# Side-chain replacements in a nanobody directed at a HicB antitoxin

The target is a HicB family antitoxin from a type II toxin-antitoxin system of Bacteroidota.

Target sequence: MSKKGQYRGILTGKKFMHKIRLRLYIWSEDKVFFVYAPALDLTGYGNTETEAKDSFTHILQETVSYMENKDTLFDELERLGWTTNRTKRRVKAPDIKEMKEDNEEFRIISSKPNVKTIDESLELAI

Starting nanobody, numbered sequentially along the chain: QVQLQESGGGLVQAGGSLRLSCAASGNTFSGNQLGWYRQAPGKEREFVAAITLYGSTVYADSVKGRFTISRDNAKNTVYLQMNSLKPEDTAVYYCASHSFLYWGQGTQVTVSS

Computed backbone of the complex, before any changes:
Amino acid sequence: MSKKGQYRGILTGKKFMHKIRLRLYIWSEDKVFFVYAPALDLTGYGNTETEAKDSFTHILQETVSYMENKDTLFDELERLGWTTNRTKRRVKAPDIKEMKEDNEEFRIISSKPNVKTIDESLELAI
Amino acid sequence: QVQLQESGGGLVQAGGSLRLSCAASGNTFSGNQLGWYRQAPGKEREFVAAITLYGSTVYADSVKGRFTISRDNAKNTVYLQMNSLKPEDTAVYYCASHSFLYWGQGTQVTVSS
């Protein structure tokens, strides 16, 4: 666990490569597979779990690049409930309890009997 | 509570175009990622396209290059522009959230050859 129950990430400026740790939730409905990161409110989709993971990675990379290019990264993380320190360029994801209180869709997804979780570490130029 | 309402379906000849709309109402739309799904008679629902609040898009392989998803956040509306339609695209098209907590009632698209 991480281990269990909490995302931790350091998202900073463009000068450094930063490791982002995300808890991902994976499930399916009919033939559609989903990979969801509640901390960023992003979802990948596919006809297989692998396709959904690839889709998620693509969406994540595009979304972070968009926020960096628009200089809105800290604003968007704050909107998603992250704690930020702009002077030290540090961020902390909301814990799972806070996300469940604030996000009905996450409560439902996390309660599905067949949902799986994985922790993914991604390195991004921030 | 979020409500999703699809419109824009109809009968069209193969090679034609349609534009579907999904109007979202309620107090949680601005944070939602929405997608289009479709279901032909006797088949399971399948994914068509989705768009994030930030404008990133993803498409099923069967529709890439022919369909374009977009959103207008000011109107709380998501669109699906469908070009070069084929009979195989005949289905009820649904707008839905990724949890399927919120669904529209669907709009019928029928493509005649």

Every structure and every effect on binding described here is a computed prediction, not a laboratory measurement.

## 1. Ser56→Ile

Ser56→Ile, in the binder's CDR2, improves the modelled interface. Serine touches only the target's Glu62, whereas isoleucine also reaches Ile59 and Thr63 on the same helix. A branched hydrocarbon side chain probably covers this partly nonpolar surface better than a small hydroxyl-bearing one. The variant becomes the incumbent, the best design so far and the basis for further replacements.

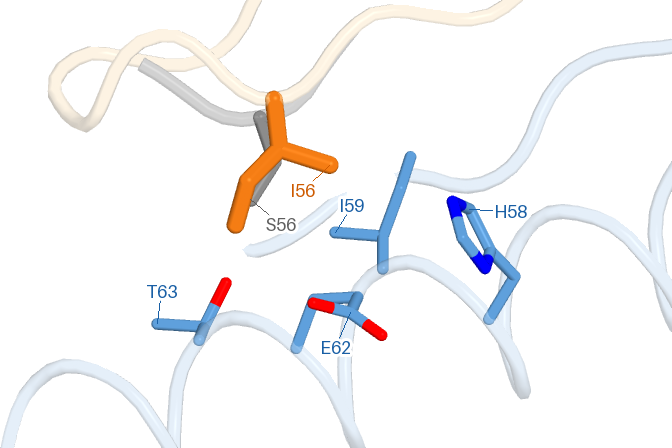
Ser56→Ile beside target His58, Ile59, Glu62 and Thr63, with the old side chain gray, the new one orange and target residues blue. The close-ups each come from a single predicted structure, whose polar contacts are dashed; the text counts only contacts that most of the models share.

## 2. Tyr54→Arg + Leu101→Ile

The predicted effect of Tyr54→Arg + Leu101→Ile is negative. In CDR2, Tyr54 lies against the target's Thr63, Tyr66 and Glu76 and hydrogen-bonds to Glu76 and Arg79. Arginine keeps the Tyr66 contact and forms a salt bridge with Glu76, but brings positive charge close to Arg79, which may offset that gain.

In CDR3, Ile101 keeps the target's Ile108 while exchanging Glu104 for Glu105. Either replacement could be responsible, and neither is kept.

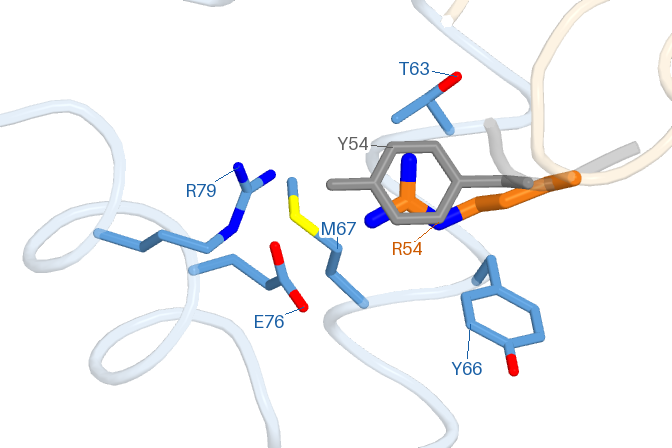
Tyr54→Arg with target Thr63, Tyr66, Glu76 and Arg79.

## 3. Gly31→Arg

Gly31→Arg leaves the modelled interface essentially unchanged. Neither residue makes a lasting contact with the target from this CDR1 position, so the added charge appears to have no partner. The incumbent keeps its glycine.

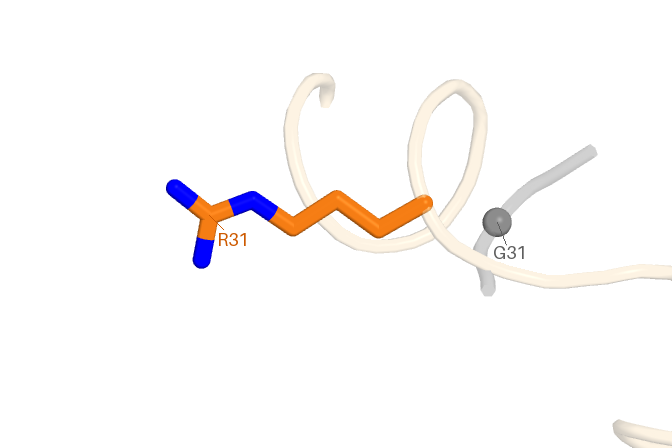
Gly31→Arg, with no target residue near enough to draw.

## 4. Phe29→Tyr + Tyr54→Trp

With Phe29→Tyr + Tyr54→Trp, the modelled interface deteriorates. Binder position 29, in CDR1, has no stable target contact before or after. Trp54 preserves tyrosine's nonpolar contacts and adds the target's Leu42, but lacks the hydrogen bonds to Glu76 and Arg79. The extra ring surface may not repay those bonds, although an indirect effect from position 29 is also possible. The incumbent stands.

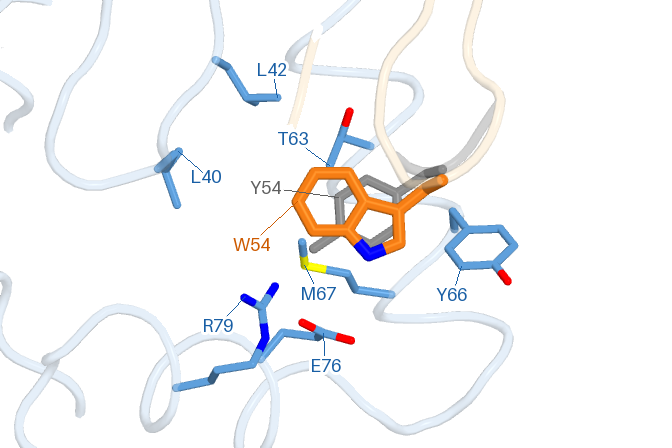
Tyr54→Trp among target Leu42, Thr63, Tyr66, Glu76 and Arg79.

## 5. Tyr54→Ser + Leu101→Asp

Tyr54→Ser + Leu101→Asp has a strongly negative predicted effect. Serine has a hydroxyl but lacks tyrosine's reach: it only grazes the target's Tyr66 and bonds to neither Glu76 nor Arg79. Asp101 still meets the target's Ile108 but loses Glu104, and it puts a carboxylate beside an acidic helix. Both changes are plausibly costly, and the variant is discarded.

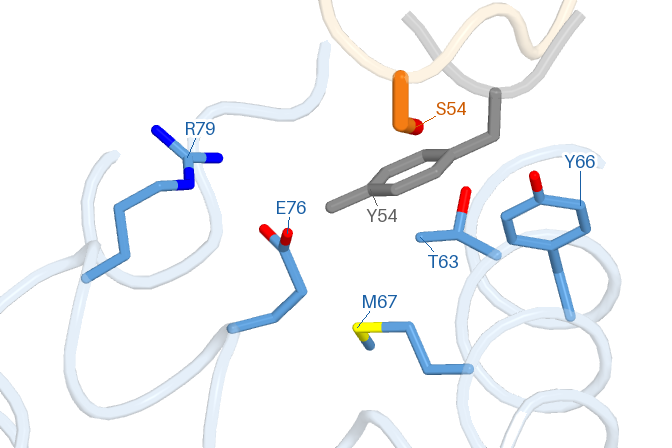
Tyr54→Ser facing target Thr63, Tyr66, Glu76 and Arg79.

## 6. Phe29→Leu + His98→Gly

The modelled interface deteriorates under Phe29→Leu + His98→Gly. Binder position 29 again stays clear of the target. His98, in CDR3, sits among the target's strand residues Trp27, Phe34, Tyr36 and Thr43 and its helical Glu105 and Ile109. Glycine gives up all of these for a backbone hydrogen bond with Tyr45. Emptying this site is the likelier cause, though the pair does not isolate it. Neither replacement is adopted.

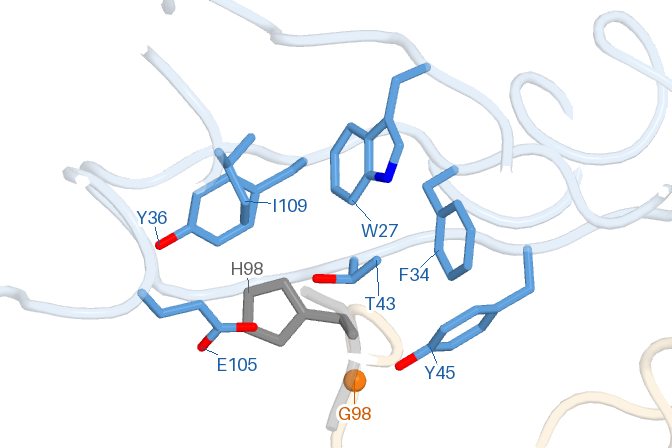
His98→Gly amid target Trp27, Phe34, Tyr36, Thr43, Tyr45, Glu105 and Ile109.

## 7. Tyr54→Gln + His98→Gly

For Tyr54→Gln + His98→Gly, the predicted effect is negative. Glutamine can form hydrogen bonds, yet here it makes none with the target and retains only the Tyr66 contact. Gly98 again trades the ring's contacts for a backbone bond with target Tyr45, and the binder's Ser97 loses its bond to target Glu105. The removal of either ring could explain the result, and the incumbent keeps both.

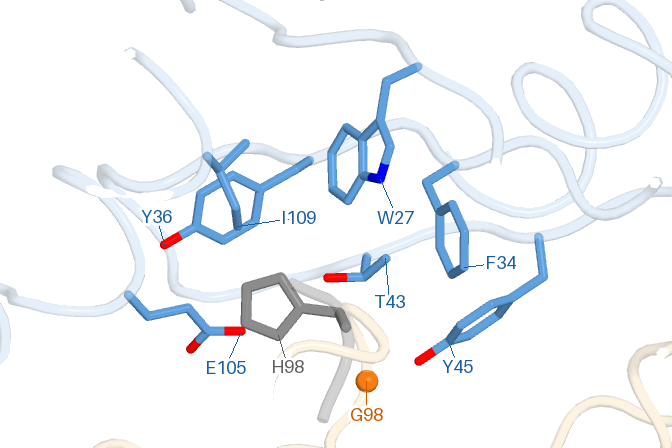
His98→Gly with target Phe34, Tyr36, Thr43, Tyr45 and Glu105.

## 8. Phe29→Asn + Gln33→Asn

Phe29→Asn + Gln33→Asn has a positive predicted effect. Asn29, like phenylalanine, makes no persistent target contact. Asn33, in CDR1, keeps glutamine's hydrogen bonds to the target's Asp41 and Thr43 and adds a backbone hydrogen bond with Tyr45. The neighbouring binder residue Asn32 also gains a bond to Asp41.

The shorter amide may let the loop settle more closely against this target strand, but a contribution from Asn29 cannot be excluded. Both replacements join Ile56 in the new incumbent.

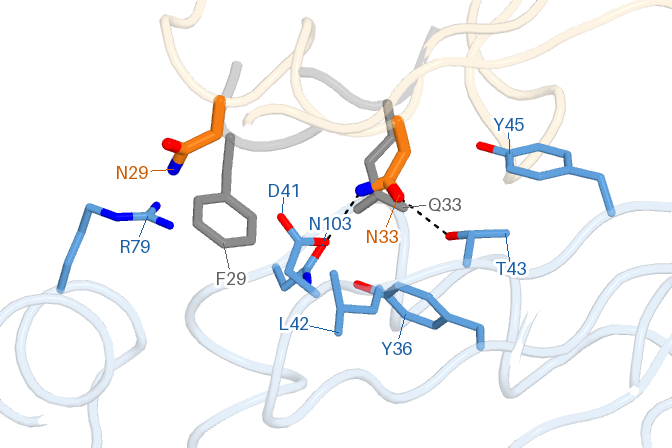
Gln33→Asn and Phe29→Asn, shown with target Asp41, Thr43 and Tyr45.

## 9. Tyr54→Trp + Leu101→His

The predicted effect of Tyr54→Trp + Leu101→His is about neutral. Trp54 keeps tyrosine's nonpolar contacts, adds the target's Leu42 and Met67, and this time hydrogen-bonds to Glu76, though not to Arg79. His101 retains target Ile108 but loses Glu104.

Tryptophan thus seems tolerable in this setting, perhaps because of the Glu76 bond missing in variant 4, although the two variants differ elsewhere too. The incumbent is retained.

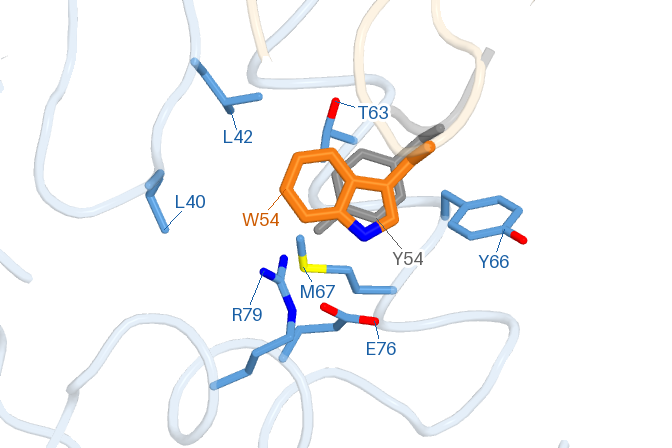
Tyr54→Trp with target Leu42, Tyr66, Met67, Glu76 and Arg79.

## 10. Asn33→Gln + His98→Gly

Asn33→Gln + His98→Gly makes the modelled interface deteriorate sharply. The restored glutamine touches the target's Thr43 and bonds to its backbone, but loses the bonds with Asp41 and Tyr45. Gly98 forms a backbone bond with Tyr45 while vacating the space between the target's strands and helix. CDR1 and CDR3 both seem to lose their fit, in proportions this pair cannot reveal. The variant is dropped.

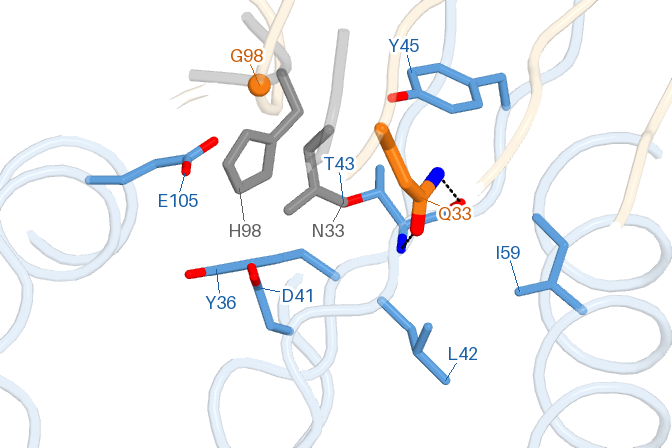
Asn33→Gln and His98→Gly near target Tyr36, Asp41, Thr43, Tyr45 and Glu105.

## 11. Ser99→Arg + Leu101→Asn

A large negative effect is predicted for Ser99→Arg + Leu101→Asn. In CDR3, Ser99 hydrogen-bonds to the target's Glu105, nestles against Ile108 and Ile109, and has a backbone bond with Lys112. Arginine merely touches Glu105, forming no salt bridge, and Asn101 only brushes Ile108.

The binder's Asn32 and Asn33 also lose hydrogen bonds, suggesting a disturbance that spreads to CDR1. Bulk at 99 and lost nonpolar surface at 101 may both matter. The incumbent remains.

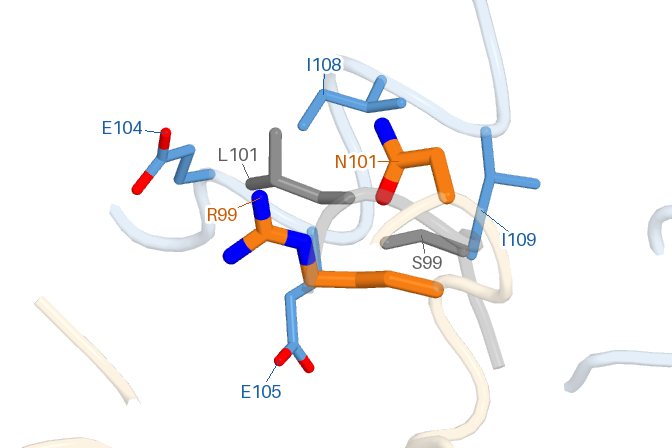
Ser99→Arg and Leu101→Asn beside target Glu104, Glu105, Ile108 and Ile109.

## 12. Ser99→Lys

With Ser99→Lys alone, the modelled interface deteriorates severely. Lysine abandons the target's Glu105, Ile108 and Lys112, keeps Ile109, and reaches Tyr36 and Asp41, forming a salt bridge with the latter. Meanwhile the binder's Asn32 and Asn33 both lose their bonds to Asp41. A new salt bridge can evidently be a poor trade when it displaces an existing network. Serine stays.

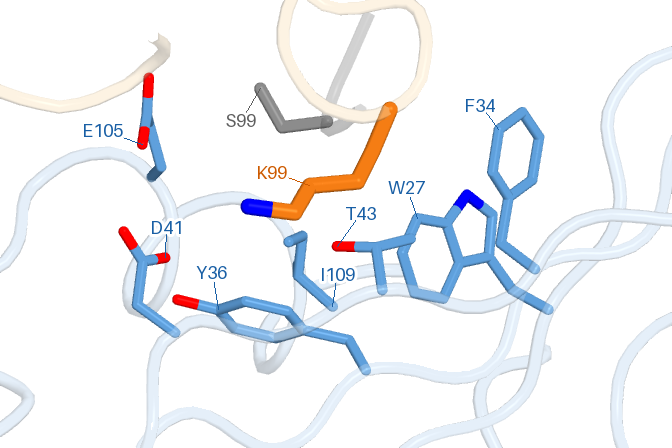
Ser99→Lys with target Tyr36, Asp41, Glu105 and Ile109.

## 13. Asn32→Trp + Phe100→Tyr

Asn32→Trp + Phe100→Tyr makes no appreciable predicted difference. Trp32 gives up the hydrogen bond to the target's Asp41 and scarcely contacts it, which suggests that this bond is dispensable. In CDR3, Tyr100 rests against target Glu29 and Phe34 just as phenylalanine does, and its hydroxyl adds no bond. Neither replacement is carried forward.

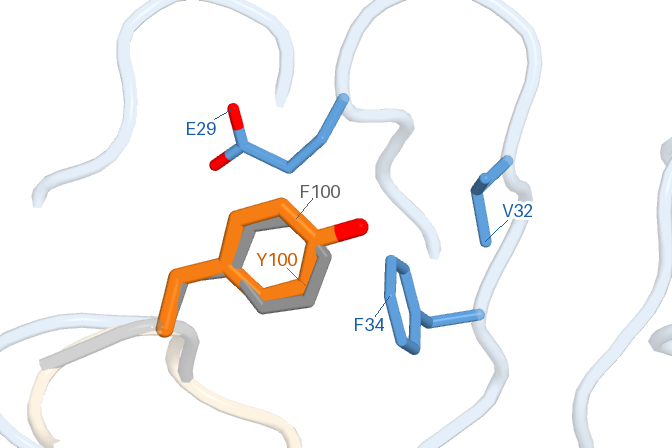
Phe100→Tyr next to target Glu29, Val32 and Phe34.

## 14. Leu34→Ile + His98→Lys

Under Leu34→Ile + His98→Lys, the predicted effect is negative. In CDR1, position 34 loses only a marginal contact with the target's Tyr45. Lys98 keeps histidine's partners, adds target Trp27 and forms a salt bridge with Glu105, so its own contacts do not explain the decline.

The binder's Asn32 loses its bond to target Asp41, however, and Asn33 loses those with Thr43 and Tyr45. Either replacement might have unsettled CDR1. The incumbent stands.

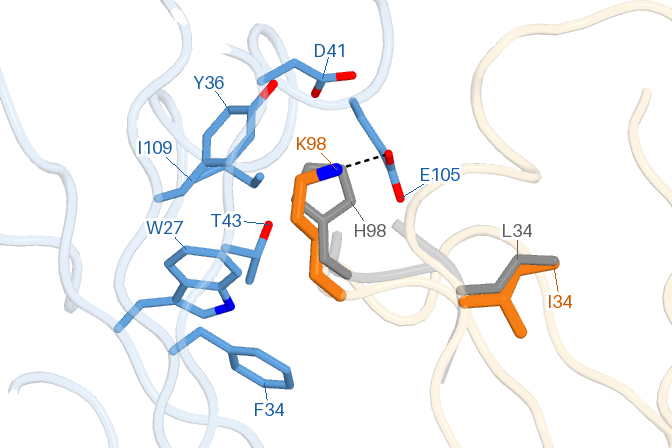
His98→Lys and Leu34→Ile, shown with target Trp27, Phe34, Tyr36, Thr43 and Glu105.

## 15. His98→Gly

His98→Gly on its own has a strongly negative predicted effect. Contacts with the target's Phe34, Tyr36, Thr43 and Ile109 vanish, leaving a faint touch on Glu105, and the binder's Asn33 loses its bonds with Thr43 and Tyr45. This variant isolates the cost of glycine, which could account for much of the decline in variants 6, 7 and 10. Histidine is kept.

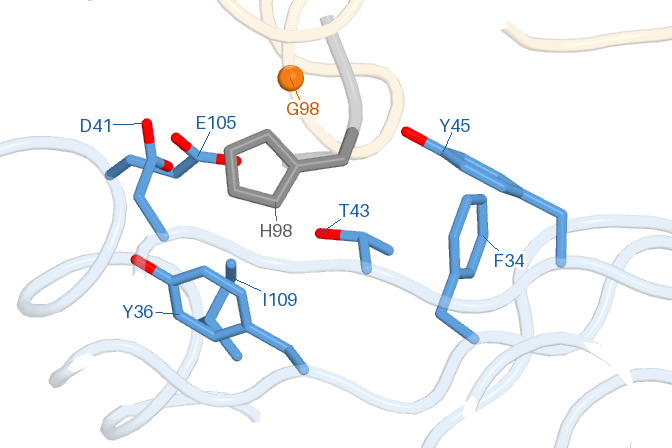
His98→Gly surrounded by target Phe34, Tyr36, Thr43, Glu105 and Ile109.

## 16. Asn33→Ala

The modelled interface deteriorates greatly with Asn33→Ala. A methyl group cannot replace the amide's hydrogen bonds to the target's Asp41 and Thr43, and the backbone bond with Tyr45 dwindles to a slight contact. The binder's His98 picks up a bond to Thr43, apparently too little to compensate. Position 33 therefore matters in its own right, and asparagine stays.

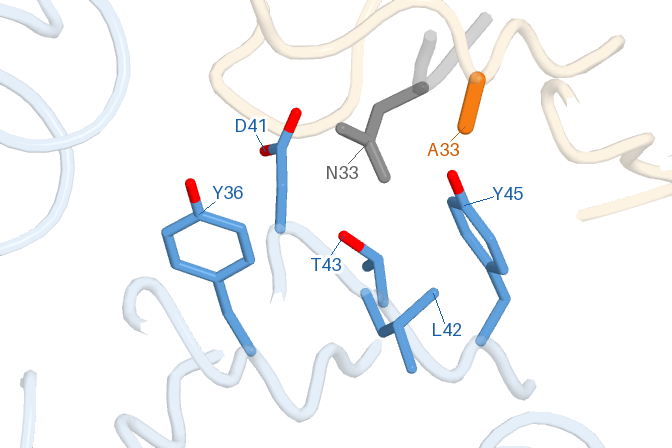
Asn33→Ala opposite target Asp41, Thr43 and Tyr45.

## 17. Phe100→Tyr + Tyr102→Ile

Phe100→Tyr + Tyr102→Ile leaves the modelled interface about level with the incumbent's. Tyr100 again reproduces the contacts with the target's Glu29 and Phe34. At the end of CDR3, Ile102 loses tyrosine's hydrogen bond to target Glu104 and hardly meets Glu105. That bond may be worth little, or small gains elsewhere may offset its loss. The incumbent is unchanged.

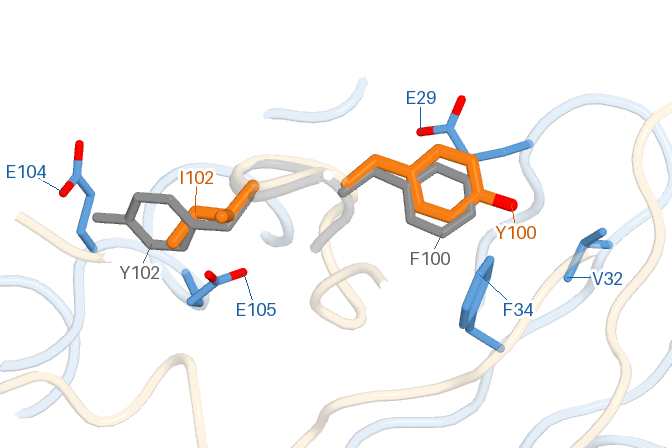
Phe100→Tyr and Tyr102→Ile with target Glu29, Phe34, Glu104 and Glu105.

## The resulting design

The best design overall is variant 8, carrying Phe29→Asn + Gln33→Asn + Ser56→Ile. Its interface is modelled with confidence and is predicted to be far better than that of the starting nanobody.

Final sequence: QVQLQESGGGLVQAGGSLRLSCAASGNTNSGNNLGWYRQAPGKEREFVAAITLYGITVYADSVKGRFTISRDNAKNTVYLQMNSLKPEDTAVYYCASHSFLYWGQGTQVTVSS

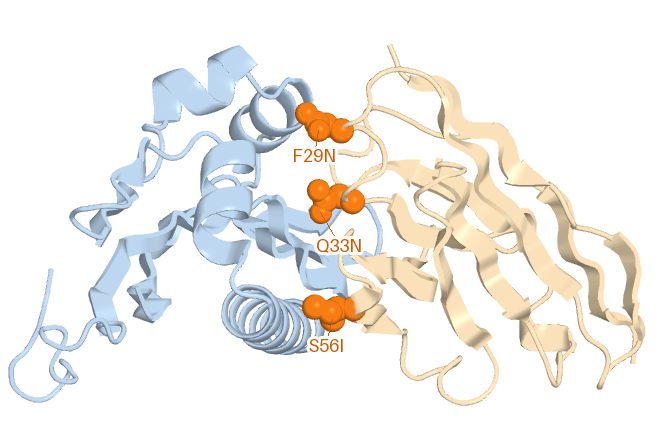
The final complex, with the target pale blue, the binder pale orange and the side chains that differ from the start as orange spheres.

## What the predictions favor against this target

Single replacements give the firmest evidence. They favor a nonpolar isoleucine at binder position 56, against the target's Ile59, Glu62 and Thr63, and a hydrogen-bonding asparagine at 33, along the strand bearing Asp41, Thr43 and Tyr45. They also favor His98, which fills the space between the target's strands and its Glu105 helix, and a small, polar Ser99 beside that helix.

Paired replacements suggest that binder position 54 needs an aromatic ring able to hydrogen-bond to target Glu76, and that 101 is well served by leucine against target Ile108. Binder positions 31, 32 and 102 look more permissive, and 100 seems to accept phenylalanine or tyrosine. Framework residues Tyr37, Arg45 and Phe47 also contact the target, but their importance is untested.

The predictions argue against stripping the side chain from 33 or 98, shrinking 54, or putting a long cation at 99. Although the target offers many acidic residues, every variant whose replacement forms a salt bridge with one fares worse, so preserving close fit and existing hydrogen bonds is favored over adding positive charge.